# Editing a minibinder against a GRAM domain-containing protein

A tryptophan on a β-strand offers a broad aromatic surface at the binding site of this target, a GRAM domain-containing protein from Aliicoccus persicus. Every verdict on binding below is a prediction drawn from a computed structure, with nothing measured.

Target sequence: MDLTQYGKPLHRGSANVWKRGEPVRGKLYLLEQALIHQQEGHHLRSDTFIIELKDVESVSFKNFLGFIPNGLLIKTMDGEAHSLVVNRRKNWKEKIDTQRQTLKQL

Starting 84-residue minibinder: MSRSELEEALKFLKFARSELKDVKKEVKRKRRARRRGEEDEGFDDGEFDYLDEGELDKFYEKKKRQLEKVKRAYRKYKRKYERQ

Structure prediction before any mutation:
Amino acid sequence: MDLTQYGKPLHRGSANVWKRGEPVRGKLYLLEQALIHQQEGHHLRSDTFIIELKDVESVSFKNFLGFIPNGLLIKTMDGEAHSLVVNRRKNWKEKIDTQRQTLKQL
Amino acid sequence: MSRSELEEALKFLKFARSELKDVKKEVKRKRRARRRGEEDEGFDDGEFDYLDEGELDKFYEKKKRQLEKVKRAYRKYKRKYERQ
Repeated sequence: MDLTQYGKPLHRGSANVWKRGEPVRGKLYLLEQALIHQQEGHHLRSDTFIIELKDVESVSFKNFLGFIPNGLLIKTMDGEAHSLVVNRRKNWKEKIDTQRQTLKQL
Repeated sequence: MSRSELEEALKFLKFARSELKDVKKEVKRKRRARRRGEEDEGFDDGEFDYLDEGELDKFYEKKKRQLEKVKRAYRKYKRKYERQ
């Protein structure tokens, strides 16, 4: 995916997204209206994971296996839950929630 | 601990090592830029863009300790699996 069409990222970093019990390594981008995960070294279209921020119900912390405090759990309003592993997850949550609040004011 | 939980823990170990390499690479990049007298033009919105070299060193040590905690927990889970 060509991210330049979505403007400058508000935050970005390395992240795993758990798909069907498998971690998929890539880059996570916080954009004005979406979170986008691009799998490392793959075609953007086939390996891009997108969550629209307006669809996010909650962002909470998840400790994988009870001992790894690096996870986020993103629940969407359709009942889906997405598990992510990020660096500095408190910063990620703060930035995501700040942008969600910004969108509610528009 | 199930077999899938043990496999997940092993995958976390691999990811934790990759995270440590990324931080170490970023520290080296900032040191290289400073020695050349260049501005570190980092990416404004990157996960490490507001950390100076000293803060990155502290973060590296924190991730290193986290990796050791993950290794210990993995061994504990592996022993529980073998007792089933």

That tryptophan, target W18, lay against E8 and F12 of the binder's first helix. A binder loop ran along target R12 to S14, and the second helix met target F67, I68, N87 and R88. Each trial edited the best design so far, called the parent sequence.

## 1. E19F/E47D

After E19F/E47D, the binder showed a predicted loss in affinity relative to the parent sequence. Binder E19, in the first helix, had rested against target N87, while loop residue E47 had hydrogen-bonded with target R12, S14, N87 and R88. The variant could not be placed reliably. Aspartate may be too short for that network, but the trial did not separate the two edits.

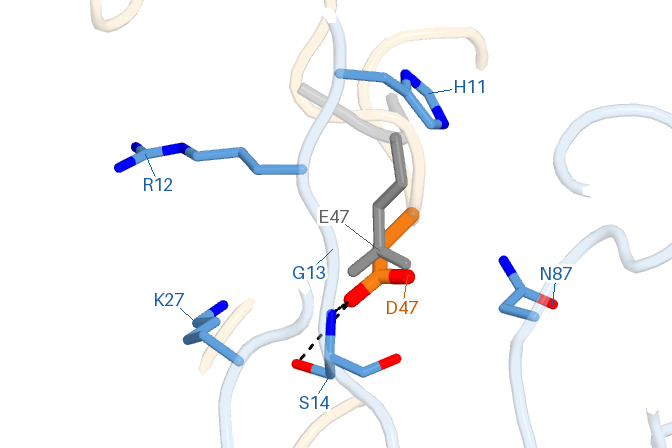
E47D near target R12, G13, S14 and N87, with the old side chain gray, the new one orange and target residues blue. Throughout, dashed lines are the polar contacts of just the one model drawn; a bond that most other predictions lack is treated as absent in the text.

## 2. E8Q/F48H

The computed verdict on E8Q/F48H was detrimental. Binder E8 had leaned on target W18, and loop residue F48 had only grazed target N87. The edits removed a charge and made a ring more polar, but without a trustworthy model of the complex, the loss went unexplained.

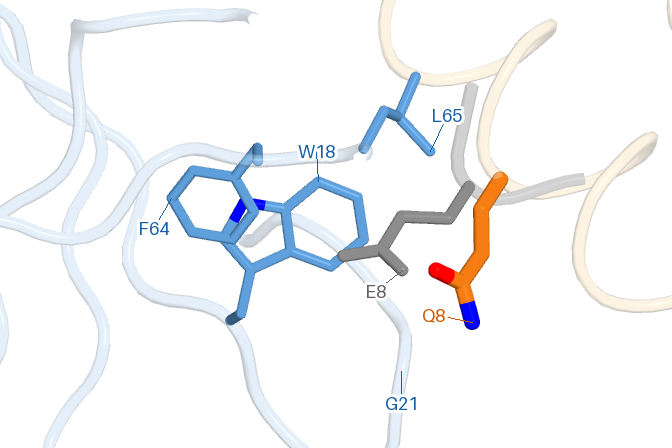
E8Q with target W18, G21, F64 and L65.

## 3. D45E

Next to the parent sequence, the D45E variant was predicted to bind equally well. This loop position kept its backbone hydrogen bond to target R12, and it added contact with target L10 and a hydrogen bond to H11. The extra contacts brought no clear benefit, and the edit was not kept.

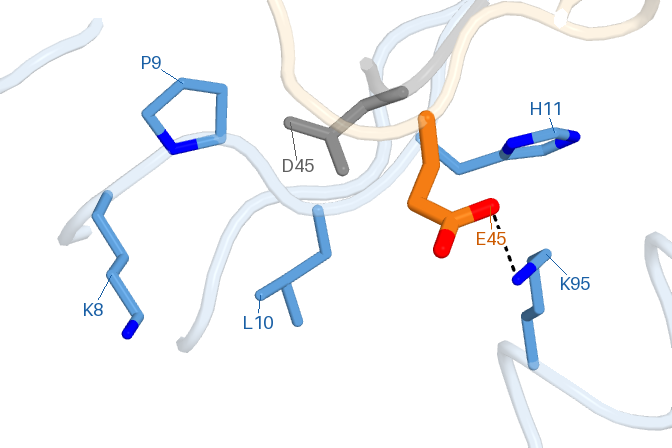
D45E beside target P9, L10 and H11.

## 4. S18T

After S18T, modelled affinity stayed level with the parent sequence. Serine at this first-helix position had scarcely reached target R25, whereas threonine, one methyl group larger, settled against it. Binder F15 and F48 also gained contact with target P23 and N87, respectively, but the parent sequence stood.

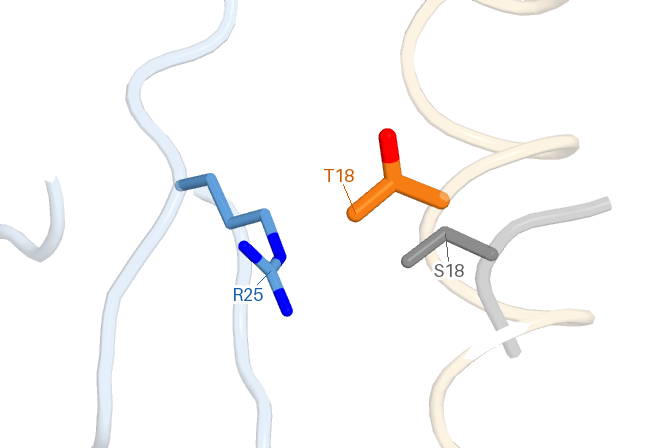
S18T next to target R25.

## 5. E8Q/F12I

The E8Q/F12I pair was predicted to be inconsequential. Binder Q8 only brushed target W18 and L65. Isoleucine at binder position 12 kept the phenylalanine's contacts with target W18 and F64 and traded V85 for I68, suggesting that this hydrophobic patch did not require an aromatic partner. Neither edit was carried forward.

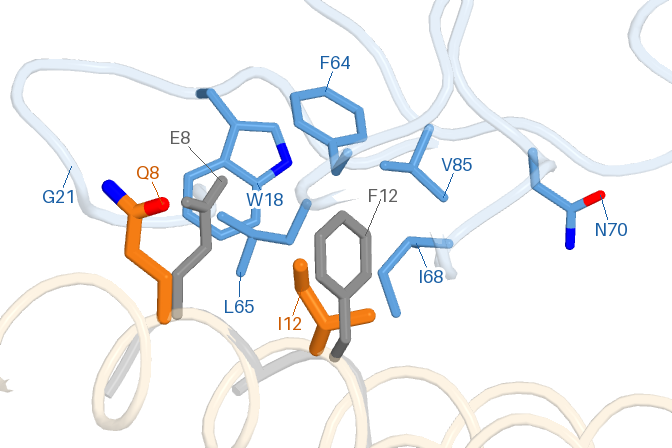
F12I and E8Q among target W18, F64, L65, I68 and V85.

## 6. K11T/G46K

Compared with the parent sequence, K11T/G46K was expected to bind worse. Binder K11, in the first helix, had formed a salt bridge with target E22 and lain against P23, while loop residue G46 had skimmed target H11 and R12. No dependable bound arrangement emerged. Losing the salt bridge or the glycine's flexibility could each have been responsible.

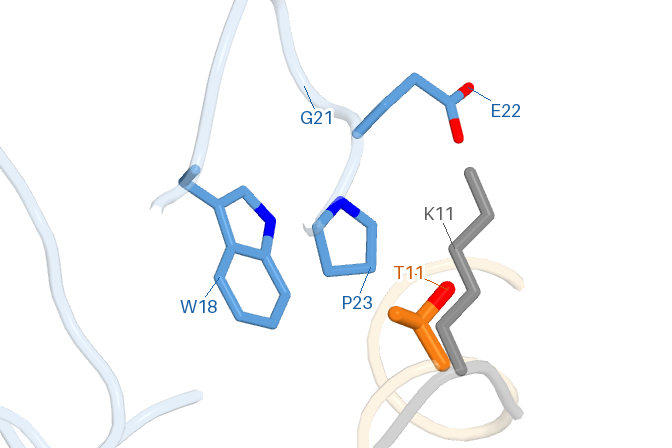
K11T laid onto the parent's pose, near target W18, E22 and P23.

## 7. F15Q/E47K

After F15Q/E47K, predicted affinity fell below that of the parent sequence. Binder F15, in the first helix, had covered target A15, N16 and V85. The variant's placement was uncertain, but both edits were plausible causes: glutamine made a hydrophobic contact polar, and lysine brought positive charge near target R12 and R88.

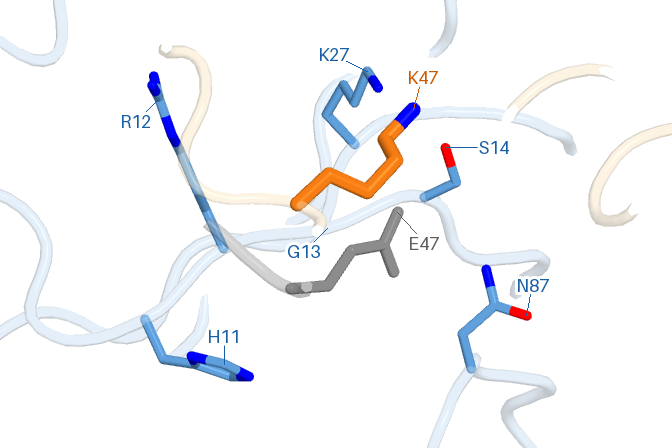
E47K overlaid on the parent's pose, with target R12, S14, K27 and N87.

## 8. E19N/E47K

For E19N/E47K, the modelled verdict was detrimental. Both binder glutamates had touched target N87, and the variant found no convincing position on the target. Another loss involving position 47 cast suspicion on that site, although the shorter asparagine at 19 may have contributed.

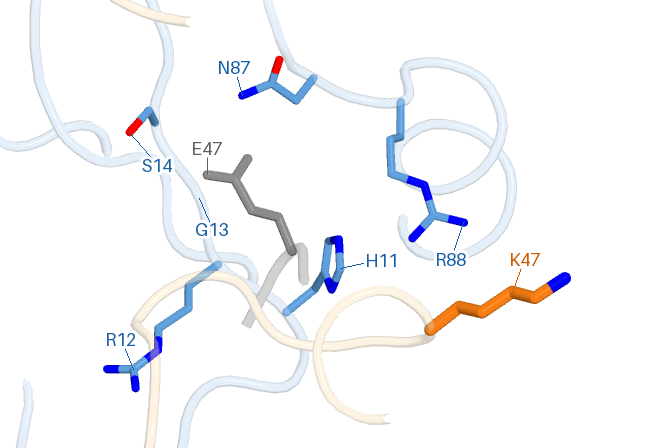
E47K set onto the parent's pose, beside target R12, S14, N87 and R88.

## 9. E47Y

Next to the parent sequence, E47Y was predicted to bind worse. This edit stood alone, so changing binder E47 was enough to cause a loss. The new contacts could not be modelled reliably, but a bulky, neutral ring probably could not reproduce the glutamate's hydrogen bonds to target N87 and the S14 backbone.

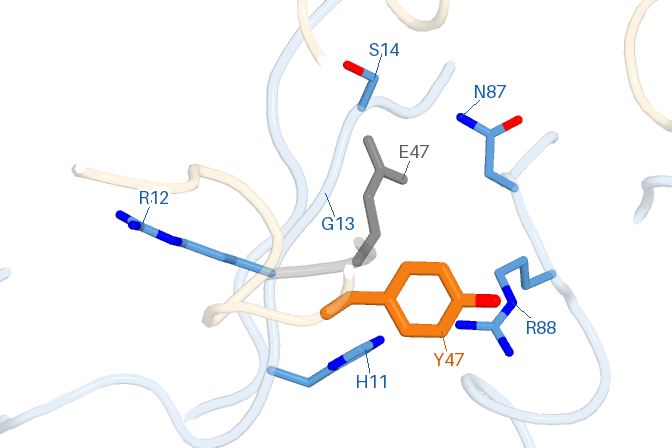
E47Y laid onto the parent's pose, among target R12, S14, N87 and R88.

## 10. E19R/F43W

After E19R/F43W, the binder lost computed affinity relative to the parent sequence. Binder E19 had contacted target N87, and loop residue F43 had lain just within reach of target R12. The charge reversal or the larger ring may have been unwelcome, but the complex was too uncertain to tell.

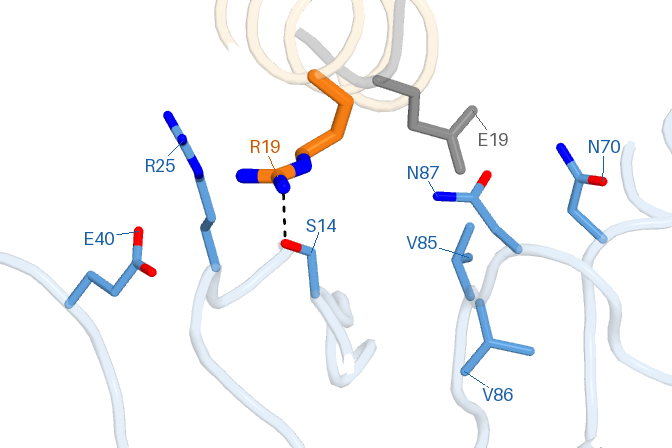
E19R with target S14, R25, V85 and N87.

## 11. F15I/E19F

The predicted verdict on F15I/E19F was strongly beneficial. Where binder E19 had met only target N87, F19 spread across S14, V85, V86 and N87. Binder I15 kept target N16 and exchanged A15 and V85 for W18 and P23, while binder K11 gained a hydrogen bond to the backbone of target G21.

The ring seemingly buried strand surface that glutamate had covered poorly. E19F had also appeared in the losing first trial, so its effect may depend on keeping E47 or on the smaller neighbor at 15. Both edits entered the parent sequence and shared the credit.

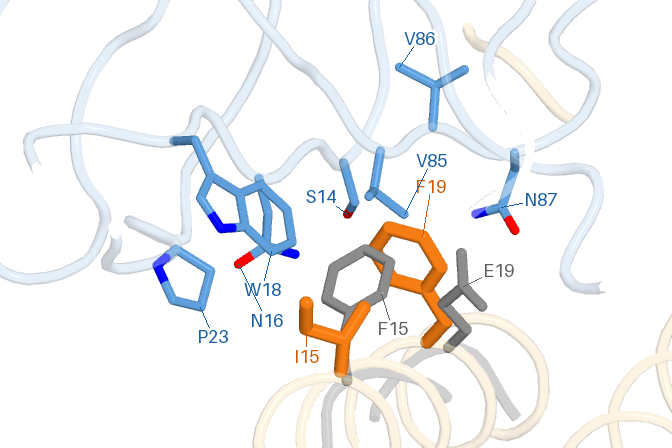
E19F and F15I against target S14, N16, W18, P23, V85 and N87.

## 12. A9F/D45P

Beside the new parent sequence, A9F/D45P was predicted to bind far worse. Binder A9, in the first helix, had made only glancing contact with target L65, while D45 had held target R12 through a salt bridge and a backbone hydrogen bond. No credible complex resulted. Proline lacks an amide hydrogen and may have broken the backbone pairing, though crowding by F9 was also possible.

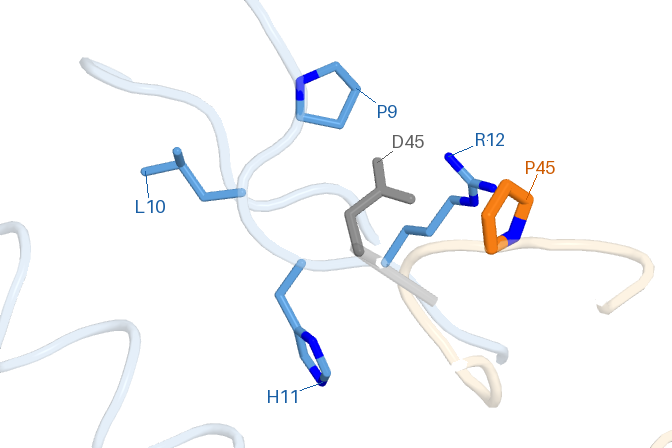
D45P superimposed on the parent's pose, along target P9, L10, H11 and R12.

## 13. F19Q/Q66I

After F19Q/Q66I, expected affinity was on a par with the parent sequence. Binder Q19 replaced much of the ring's packing with hydrogen bonds to target N70 and the V86 backbone, and I66, in the second helix, rested on target P69. Binder E47 gained packing against target N87, while binder D22 lost its bond to target S14. Gains and losses may have cancelled, and neither edit was kept.

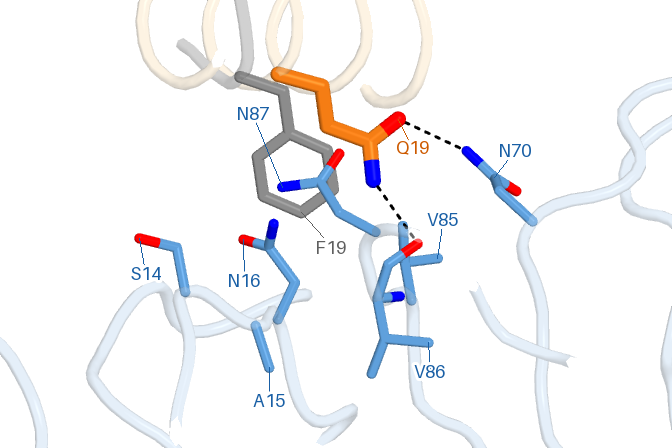
F19Q near target S14, N70, V86 and N87.

## 14. F12L

The F12L edit was computed to be beneficial. In the first helix, phenylalanine had touched target W18, F64, I68 and V85, whereas leucine sat against F64 and L65. Elsewhere, binder I15, E47 and Q66 gained packing with target V85, N87 and I68, respectively. The smaller side chain perhaps let the rest of the interface settle closer. F12L joined the parent sequence.

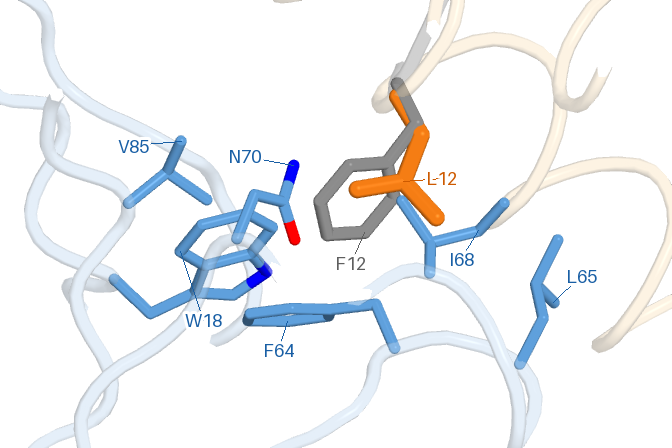
F12L among target W18, F64, L65, I68 and V85.

## 15. D45N/Q66H

Next to the parent sequence, D45N/Q66H was predicted to bind better. Binder N45 gave up the salt bridge to target R12 but kept the backbone pairing, adding contact with target L10 and hydrogen bonds to H11 and the P9 backbone. Unlike aspartate, asparagine can donate a side-chain hydrogen bond to a backbone carbonyl, which may have helped.

Binder position 66 shifted from target I68 to N70. Binder K69 engaged target F67 and binder F43 met target R12, while binder L51 left target R88. Both edits were carried forward, their separate contributions unknown.

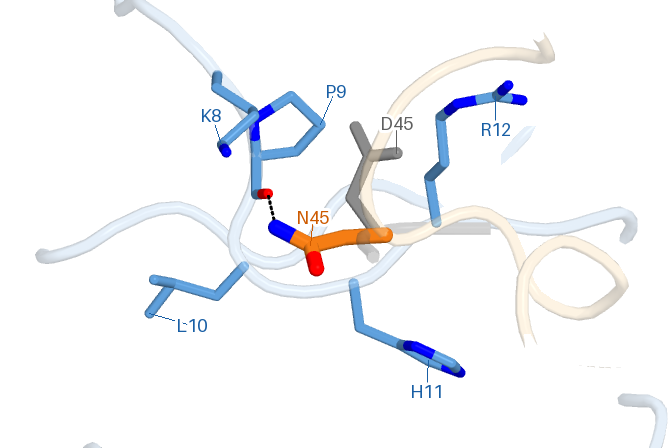
D45N alongside target P9, L10, H11 and R12.

## 16. H66R

After H66R, the binder showed a large predicted loss in affinity relative to the parent sequence. Histidine had lain against target N70, whereas arginine met F67. Binder S18 and E47 lost their respective hydrogen bonds to target R25 and N87, and binder F19 lost contact with target A15. The long, charged side chain may have shifted the whole binder, and the edit was dropped.

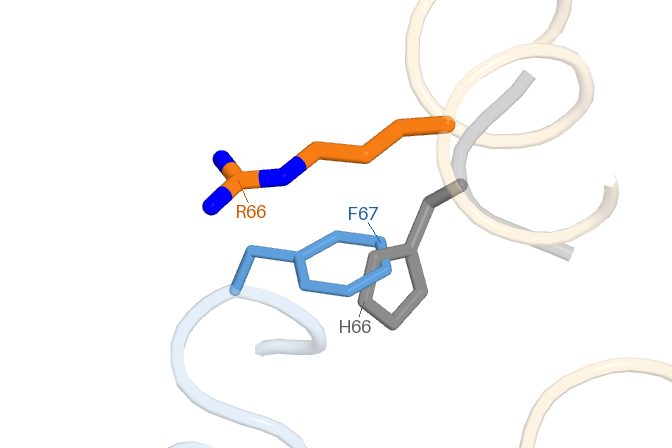
H66R beside target F67, with the old binder laid onto the new pose.

## The resulting design

The best design came from trial 15 and carried F12L/F15I/E19F/D45N/Q66H. It was predicted to bind far better than the start, with a confidently modelled interface.

Final sequence: MSRSELEEALKLLKIARSFLKDVKKEVKRKRRARRRGEEDEGFDNGEFDYLDEGELDKFYEKKKRHLEKVKRAYRKYKRKYERQ

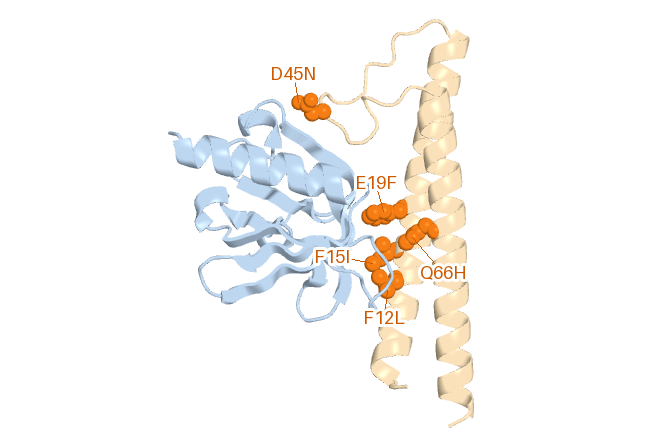
The whole final complex, with the target pale blue, the binder pale orange and side chains that differ from the start as orange spheres.

## What this target wants

The predictions favored a hydrophobic face on the binder's first helix: leucine at 12 against target F64 and L65, isoleucine at 15 against W18 and P23, and phenylalanine at 19 over S14 and V85 to N87. Glutamine at 19 was tolerated alongside Q66I. At the edge of that face, binder K11 kept its salt bridge with target E22.

In the binder's loop, they favored backbone pairing with target R12, glutamate at 47 and asparagine at 45. That asparagine arrived together with histidine at 66, which faced target N70 from the second helix.

The clearest things to avoid were arginine at binder position 66 and replacing E47, since every variant that replaced it fared worse. Proline at 45 and removal of K11 also deserve caution, although each was tested only alongside another edit.